User: My target is an HTH (helix-turn-helix) domain-containing protein from a Bacteroidota bacterium, and I have an 82-residue minibinder for it.

Target: MNQQQRELVERIGVINEKLGLQPVAARVNALLLVSEKNRLTFDEIQEELQVSKSSVSNAINLLLSTGQIDYITLPGERKRYFRTNIEKWPRLIERLMDFAVMYRNLFREMMEMRHDKDPDFIRSVEGLIDFINRLLEEVPRMLNEYNQNRN

Starting binder: SEEEEEEEREQYLQQAQNYKRVIEEALEEGDEEEALFVLNRFLQFVAFVEENSDDEELMDILLSILLFAFIKVFYYIYRRRR

The two are predicted to dock like this:
């Protein structure tokens, strides 16, 4: 790993600490994201980070239990190869858009029932509905382009 | 047990609030790259909970928090590109 990659691991590690990970777990997660190999064994993680085996083991167990990493095994090998989970976002985006449709419809119903005349509140809700409608138009198009370019 | 399920639920909700807070702080500092990175991590976290929990009420809460964080990030980016 070159110096720029090591600096990126530290920067991502700091973000992971803000998210509540202890220092070693924060950097294991960052290392797996930055590493060119796409997957690392326990010993490779320990060697790269220069921390105790117990610290690496505790970090890996935490990250596995929270779904932030997973592992594979290769045929004929007993070693686990750890990797980060970054590929689930497109399916969740689709579900998120379905949820956005539900909220937009609920906001429309609420606005039809409302009899008060608070113009600031009305303007705010209408702005949110308009922005959700914009998202529902743009995001599926962007996701379709992403999937086509990935092939 | 019921107690273990309630503790797990509270931990998931606490983590969702952490994602939201870090995203909001990044946007206040104008750090678009950090906000997008953390939003991606938040998406992966919610997907994990969906696969590992049958709690539909929890999922509705998490999706609501995620949706509004998503809207905030992309509205910020949209305004800056105009």
């Amino acid at each position: 790993m070159n110096q720029q990659q090591r600096e990126l691991v530290e920067r991502i590690g700091v973000i992971n600490e803000k998210l509540g990970l202890q220092p070693v777990a924060a950097r294991v997660n960052a290392l797996l994201l930055v590493s060119e190999k796409n997957r690392l064994t326990f010993d490779e993680i320990q060697e790269e980070l220069q921390v105790s085996k117990s610290s690496v083991s505790n970090a890996i167990n935490l990250l596995l239990s929270t779904g932030q990493i997973d592992y594979i095994t290769l045929p004929g090998e007993r070693k686990r190869y750890f990797r980060t989970n970054i590929e689930k976002w497109p399916r969740l985006i689709e579900r998120l858009m379905d949820f956005a449709v539900m909220y937009r419809n609920l906001f429309r119903e609420m606005m039809e029932m409302r009899h008060d005349k608070d113009p600031d509140f009305i303007r705010s809700v209408e702005g949110l509905i308009d922005f959700i409608n914009r998202l529902l138009e743009e995001v599926p198009r962007m996701l379709n382009e992403y999937n086509q370019n990935r092939n | 047990s019921e107690e273990e399920e309630e503790e797990e639920r509270e931990q998931y909700l606490q983590q969702a609030q952490n994602y939201k807070r870090v995203i909001e702080e990044a946007l206040e500092e104008g750090d678009e790259e950090e906000a997008l990175f953390v939003l991606n991590r938040f998406l992966q976290f919610v997907a994990f909970v969906e696969e590992n929990s049958d709690d539909e009420e929890l999922m509705d809460i998490l999706l609501s928090i995620l949706l509004f964080a998503f809207i905030k990030v992309f509205y910020y980016i949209y305004r800056r590109r105009r």

What is the site like?

Reply: It is mostly helical. Binder helix 1 lies against target K18 and L19. Helix 2 reaches target I12 and I15, the stretch from S65 to G67, and N85 to R95. Helix 3 covers a largely hydrophobic target surface that includes L96, F99, Y103 and F131. All structures and binding effects here are computed, and none has been tested by experiment.

User: Is the R41S mutant worse at binding than the starting design?

Reply: Yes, it is predicted to be worse. Binder R41, on helix 2, only grazes target N29, Q68 and T84, and serine makes no lasting contact. Arginine's reach or charge may help, but such faint contacts don't explain the loss.

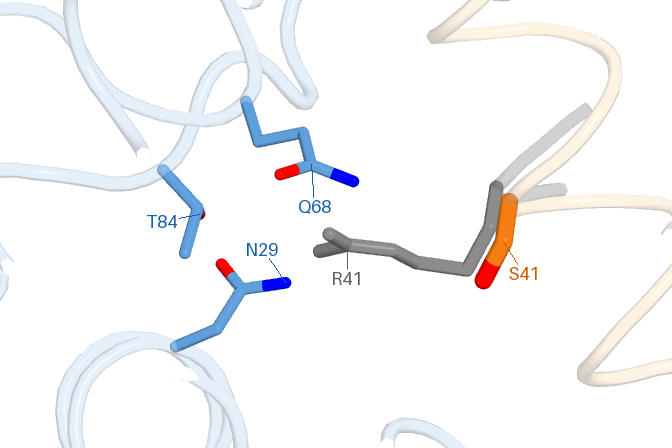
R41S near target N29, Q68 and T84, with the old side chain gray, the new one orange and target residues blue. Here and below, any dashes link polar atoms that lie close in one sampled model; the text goes by what most predictions agree on, which may be fewer bonds.

User: Is D60F likely to make the binder stickier toward the target?

Reply: Yes, it is predicted to be stickier, making this the best design so far. On helix 3, aspartate rests against target F99, while phenylalanine reaches M102 as well. An aromatic ring probably suits these oily neighbors better than a charge does. Elsewhere, binder F70 gains target M97, and binder E50 loses its salt bridge to target R91.

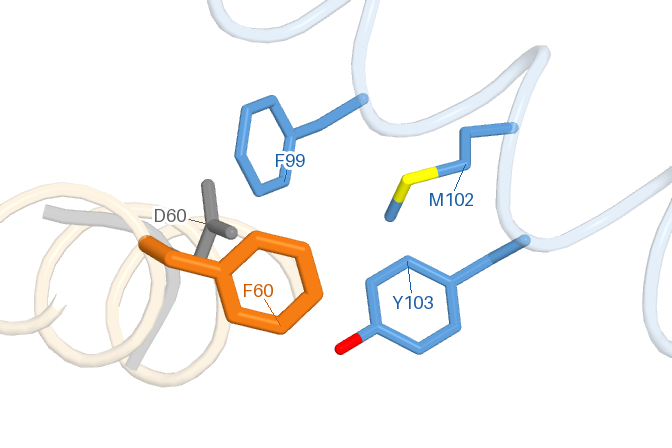
D60F beside target F99, M102 and Y103.

User: Keeping F60, what happens to binding if we go with R21->L and F37->V?

Reply: Predicted binding gets weaker. On helix 1, leucine cannot replace R21's hydrogen bond to the backbone of target K18. On helix 2, F37 nestles against target I12, I15 and L33, whereas the smaller valine reaches only I15. Either loss could be responsible.

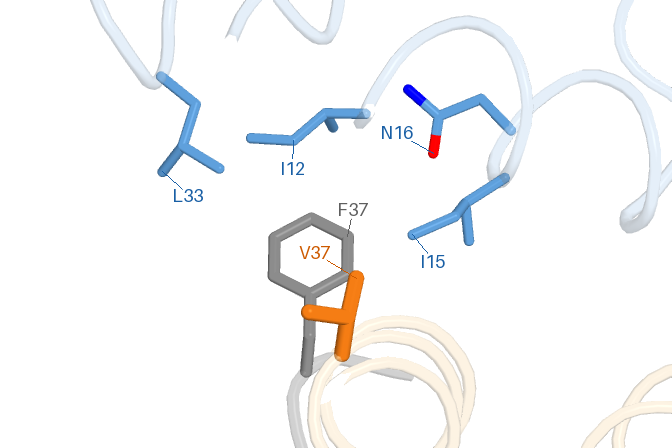
F37->V among target I12, I15, N16 and L33.

User: Does the mutant with F48->H and F60->L bind worse than the best design so far?

Reply: Yes, it is expected to. On helix 2, F48 lies along target S65, T66 and G67, and histidine keeps only G67. Leucine at binder position 60 holds target F99 but loses M102. Both changes reduce packing, and this mutant cannot separate their effects.

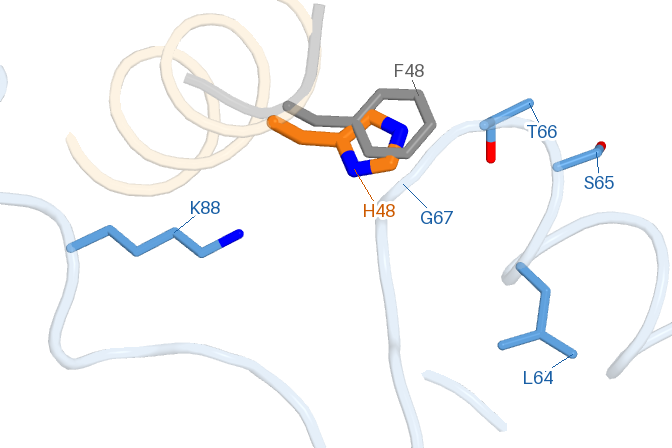
F48->H near target S65, T66, G67 and K88.

User: Is Q44->R likely to make the binder stickier?

Reply: No, it is predicted to be less sticky. Binder Q44, on helix 2, hydrogen-bonds to the backbone of target I86 and K88. Arginine gives up those bonds and leans on target E87, perhaps because it is too long to fit the same way.

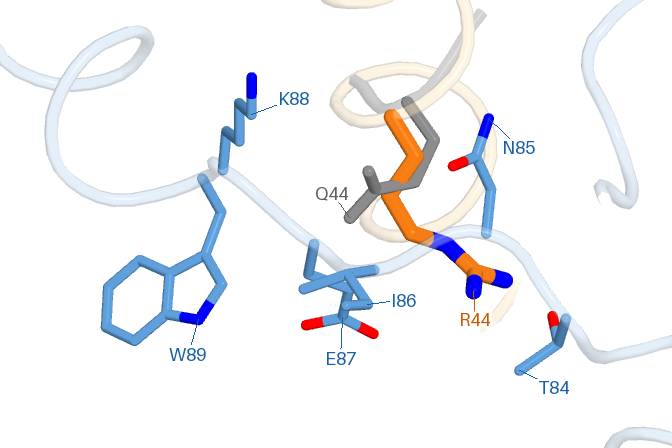
Q44->R beside target T84 through W89.

User: What happens with L43->I and F48->W together?

Reply: Predicted binding is roughly unchanged, so neither is carried forward here. At position 43 on helix 2, isoleucine touches target W89, L92 and I93 just as leucine does. Tryptophan keeps target T66 and G67 but loses S65. Both changes preserve the side chain's general character, which may be why they are tolerated.

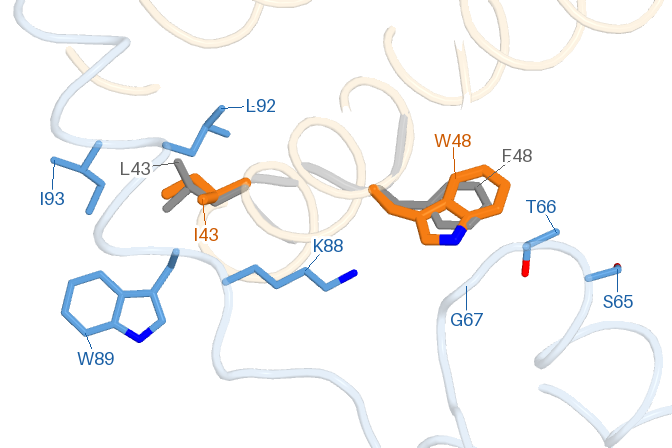
L43->I and F48->W with target S65 to G67, W89, L92 and I93.

User: Is the L43->H mutant worse at binding than the best design so far?

Reply: Yes, far worse in the prediction. Histidine keeps target L92 and picks up R95, but loses W89 and I93. The salt bridge from binder E51 to target K88 also disappears. Since isoleucine appears acceptable here, the likely problem is a polar ring in a patch suited to aliphatic side chains.

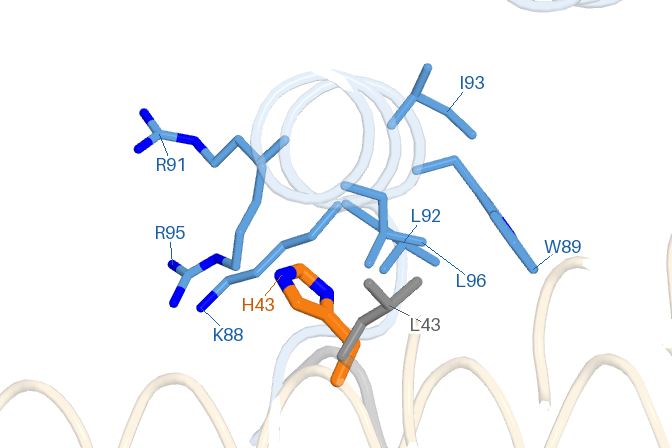
L43->H among target W89, L92, I93 and R95.

User: Are E51->Q and Y75->R likely to make the binder stickier?

Reply: No, predicted binding is about the same, and the pair is left behind. On helix 2, glutamine loses E51's salt bridge to target K88. On helix 3, arginine lies against target F131 much as tyrosine does. The salt bridge may be dispensable, unless the changes offset each other.

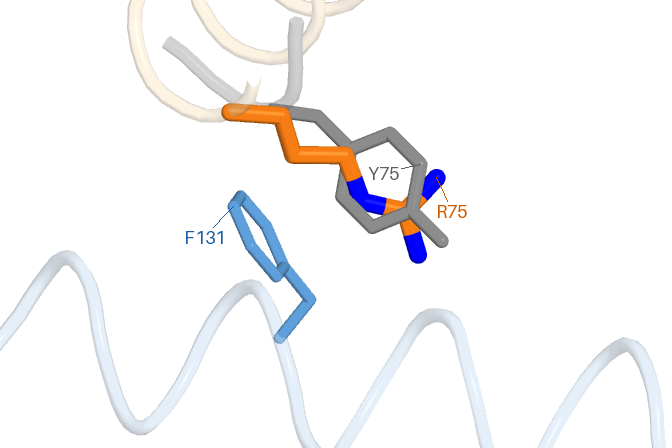
Y75->R next to target F131.

User: What happens to binding with L67->G?

Reply: It is predicted to weaken. Binder L67, in the middle of helix 3, sits among target L96, F99, A100 and Y103, while glycine only skims L96 and F99. Binder S64 also loses its hydrogen bond to target Y103. Glycine probably leaves a hollow and may loosen the helix.

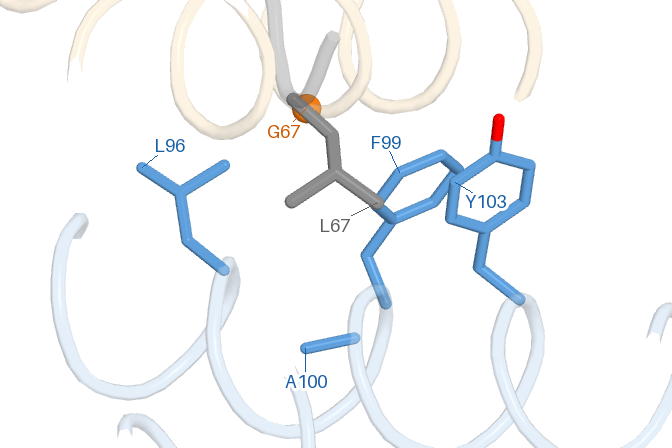
L67->G facing target L96, F99, A100 and Y103.

User: Is the Y19->L mutant a weaker binder than the best design so far?

Reply: Yes, it is computed to be weaker. Either side chain on helix 1 touches the target's L19, so the local contacts offer no explanation. Farther away, binder Q44 loses its hydrogen bond to the backbone of target I86, though that need not be the cause.

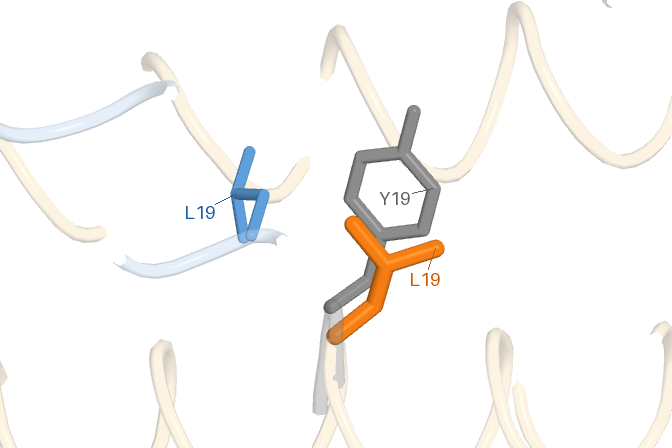
Binder Y19->L against target L19.

User: Is F48->H alone likely to make the binder stickier?

Reply: No, predicted binding is essentially unchanged, so F48 stays. Here histidine keeps target T66 and G67 and hydrogen-bonds to the backbone of S65. That points to F60->L as the liability in the earlier pair, although histidine also sits differently in that mutant.

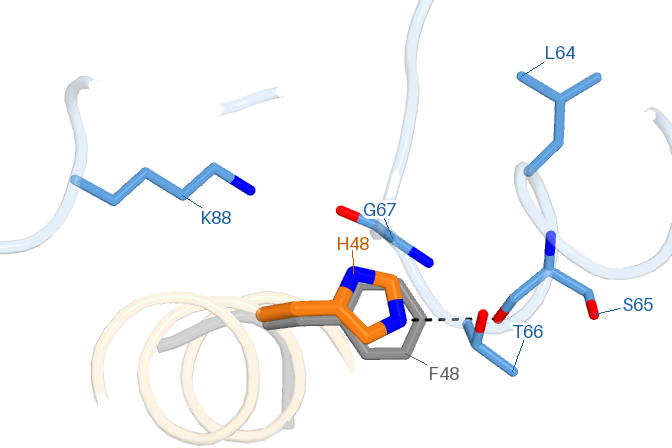
F48->H alongside target L64 to G67 and K88.

User: What happens if we go with R41->E and E50->A?

Reply: Predicted binding gets much weaker. Glutamate at binder position 41 trades arginine's glancing contacts for one with target L19. Alanine at 50, also on helix 2, removes a salt bridge to target R95, and binder Q44 lets go of target I86. The charge reversal and the missing bridge could both contribute.

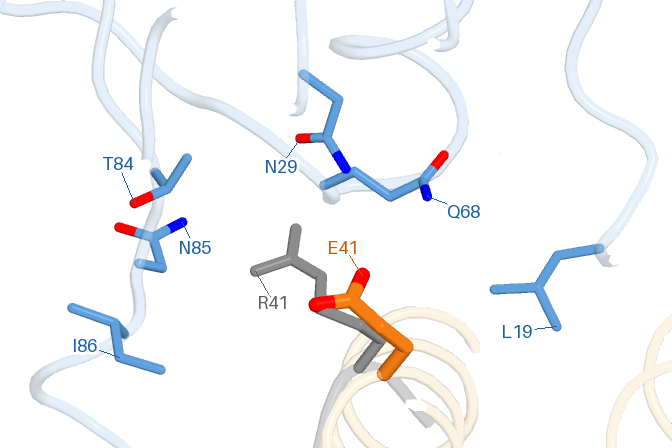
R41->E near target L19, N29, Q68 and T84 to I86.

User: Is the mutant with R41->K and L67->F worse than the best design so far?

Reply: Yes, it is expected to bind less well. Lysine keeps the positive charge but settles on target L19. Phenylalanine retains target F99, A100 and Y103 while losing L96. Shape may matter at both positions, but neither change is isolated.

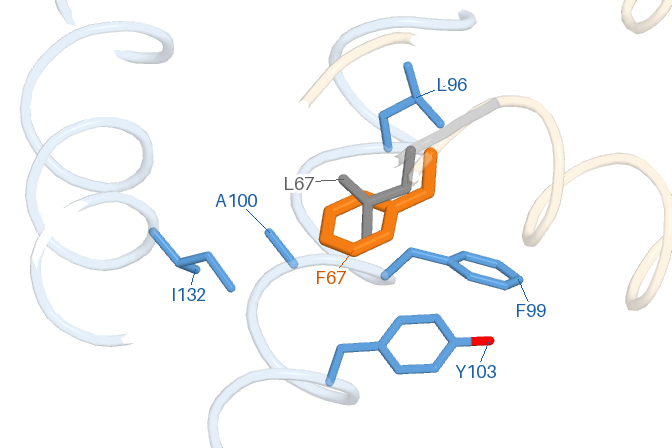
L67->F among target L96, F99, A100, Y103 and I132.

User: Would Y19->M make the binder stickier?

Reply: No, it is predicted to be less sticky. Methionine only brushes target L19, where tyrosine rests steadily. Binder N18 gains hydrogen bonds to the backbone of target K18 and L19, apparently without compensating. Taken with the leucine mutant, this suggests that a flat or polar ring fits better here.

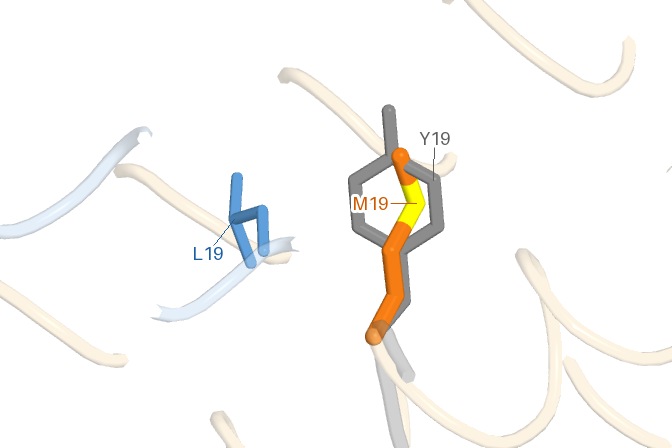
Binder Y19->M beside target L19.

User: What does Q44->M do to binding?

Reply: Modeled binding gets weaker. Methionine lies against target N85 and I86 but lacks glutamine's hydrogen bonds to the backbone of target I86 and K88. As with arginine, simple contact seems a poor substitute for a well-placed amide.

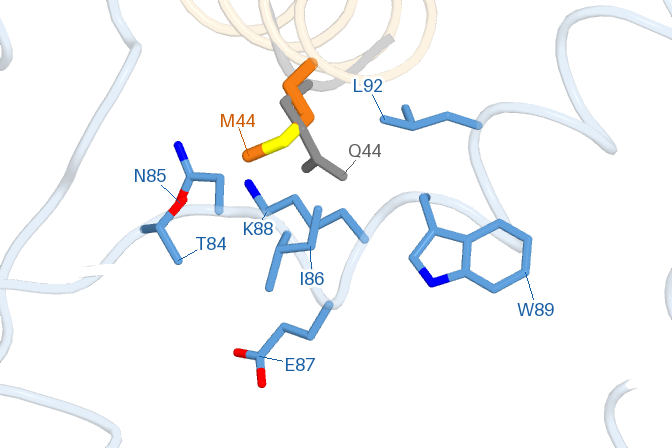
Q44->M near target N85, I86, K88 and W89.

User: Is the Y19->H mutant worse at binding than the best design so far?

Reply: No, they are predicted to be comparable, and Y19 stays. Histidine keeps the contact with target L19, while binder N18 replaces Q15 in hydrogen-bonding to that residue's backbone. This fits a preference for a polar aromatic ring.

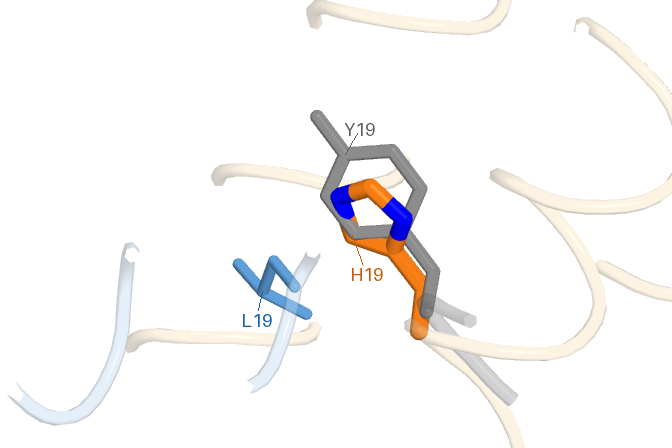
Binder Y19->H next to target L19.

User: Is Q44->N likely to make the binder stickier?

Reply: Yes, it is predicted to be stickier, and N44 joins F60 in the best design so far. Asparagine still touches target I86, but its hydrogen bonds go to the backbone of K88 and W89 instead of I86 and K88. The shorter side chain probably positions the amide better at the start of this target helix.

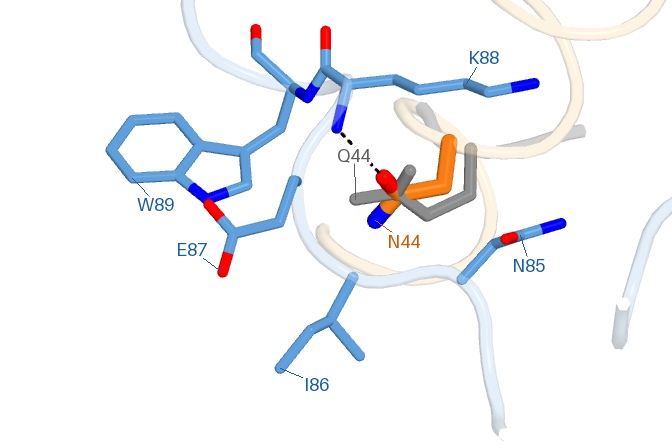
Q44->N beside target N85 through W89.

User: What happens if we add F48->W and Y78->D?

Reply: Predicted binding improves, and both are carried forward. Tryptophan touches target T66 and G67, as phenylalanine does. Near the end of helix 3, Y78 rests on target F131 and R134; aspartate keeps F131 and forms a salt bridge with R134. That charge pairing is a plausible reason, but neither change appears alone, so the gain belongs to the pair.

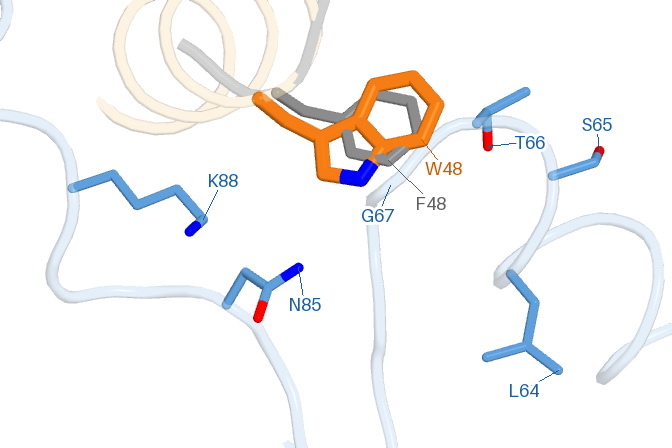
F48->W near target S65, T66, G67 and K88.

User: Is the mutant with Y19->H and L66->A worse than the best design so far?

Reply: No, it is predicted to bind better, and both changes are kept. Histidine stays on target L19. On helix 3, alanine keeps target L96 but gives up leucine's contact with L92. Y19->H alone is neutral in an earlier design, which hints at a role for L66->A, perhaps by easing crowding. The background differs, however, and the contacts don't explain the gain.

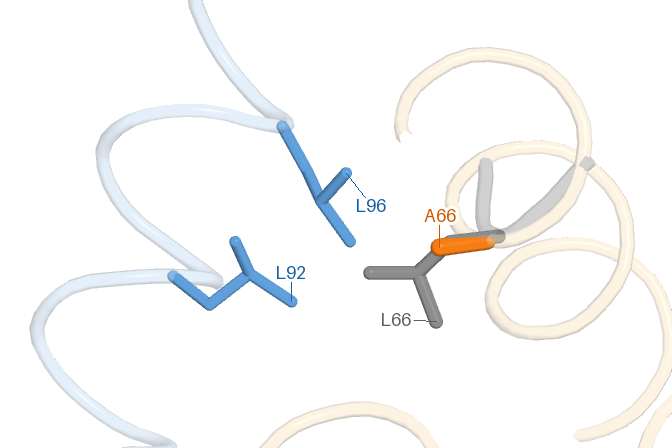
L66->A facing target L92 and L96.

User: Which design is best overall?

Reply: That last mutant, which is predicted with a confident interface and expected to bind far better than the start. It carries Y19->H, Q44->N, F48->W, D60->F, L66->A and Y78->D.

Final binder: SEEEEEEEREQYLQQAQNHKRVIEEALEEGDEEEALFVLNRFLNFVAWVEENSDDEELMFILLSIALFAFIKVFYYIDRRRR

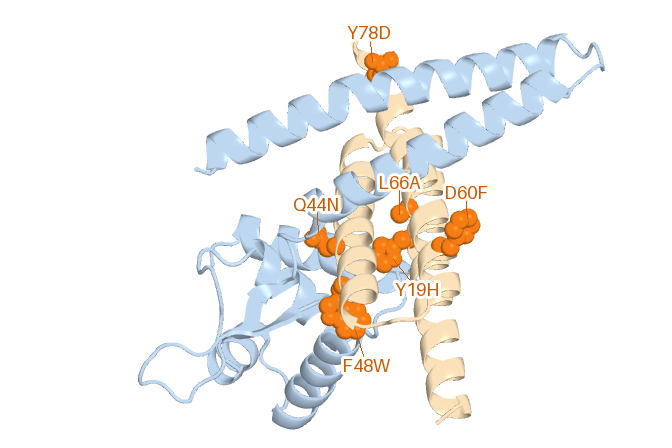
The whole final complex, with the target pale blue, the binder pale orange and side chains that differ from the start as orange spheres.

User: So what does this target want from a binder?

Reply: The predictions favor a hydrophobic center: leucine or isoleucine at binder position 43 against target W89, L92 and I93, phenylalanine at 60 against target F99 and M102, and leucine at 67 between target L96 and Y103. Binder F37, F70, I71 and F74 extend that packing, though none is changed alone.

Around the center, they favor a short amide at binder position 44 to bond with the target backbone, arginine at 41, a polar ring at 19 and an aromatic ring at 48. Acids at 50 and 78 pair with target R95 and R134, and alanine suffices at 66, although that evidence comes from paired changes.

The predictions argue against histidine at binder position 43, aspartate at 60, glycine at 67, serine at 41, arginine or methionine at 44, and leucine or methionine at 19. They also disfavor losing binder R21 and F37 together, and especially reversing the charge at 41 while removing the acid at 50.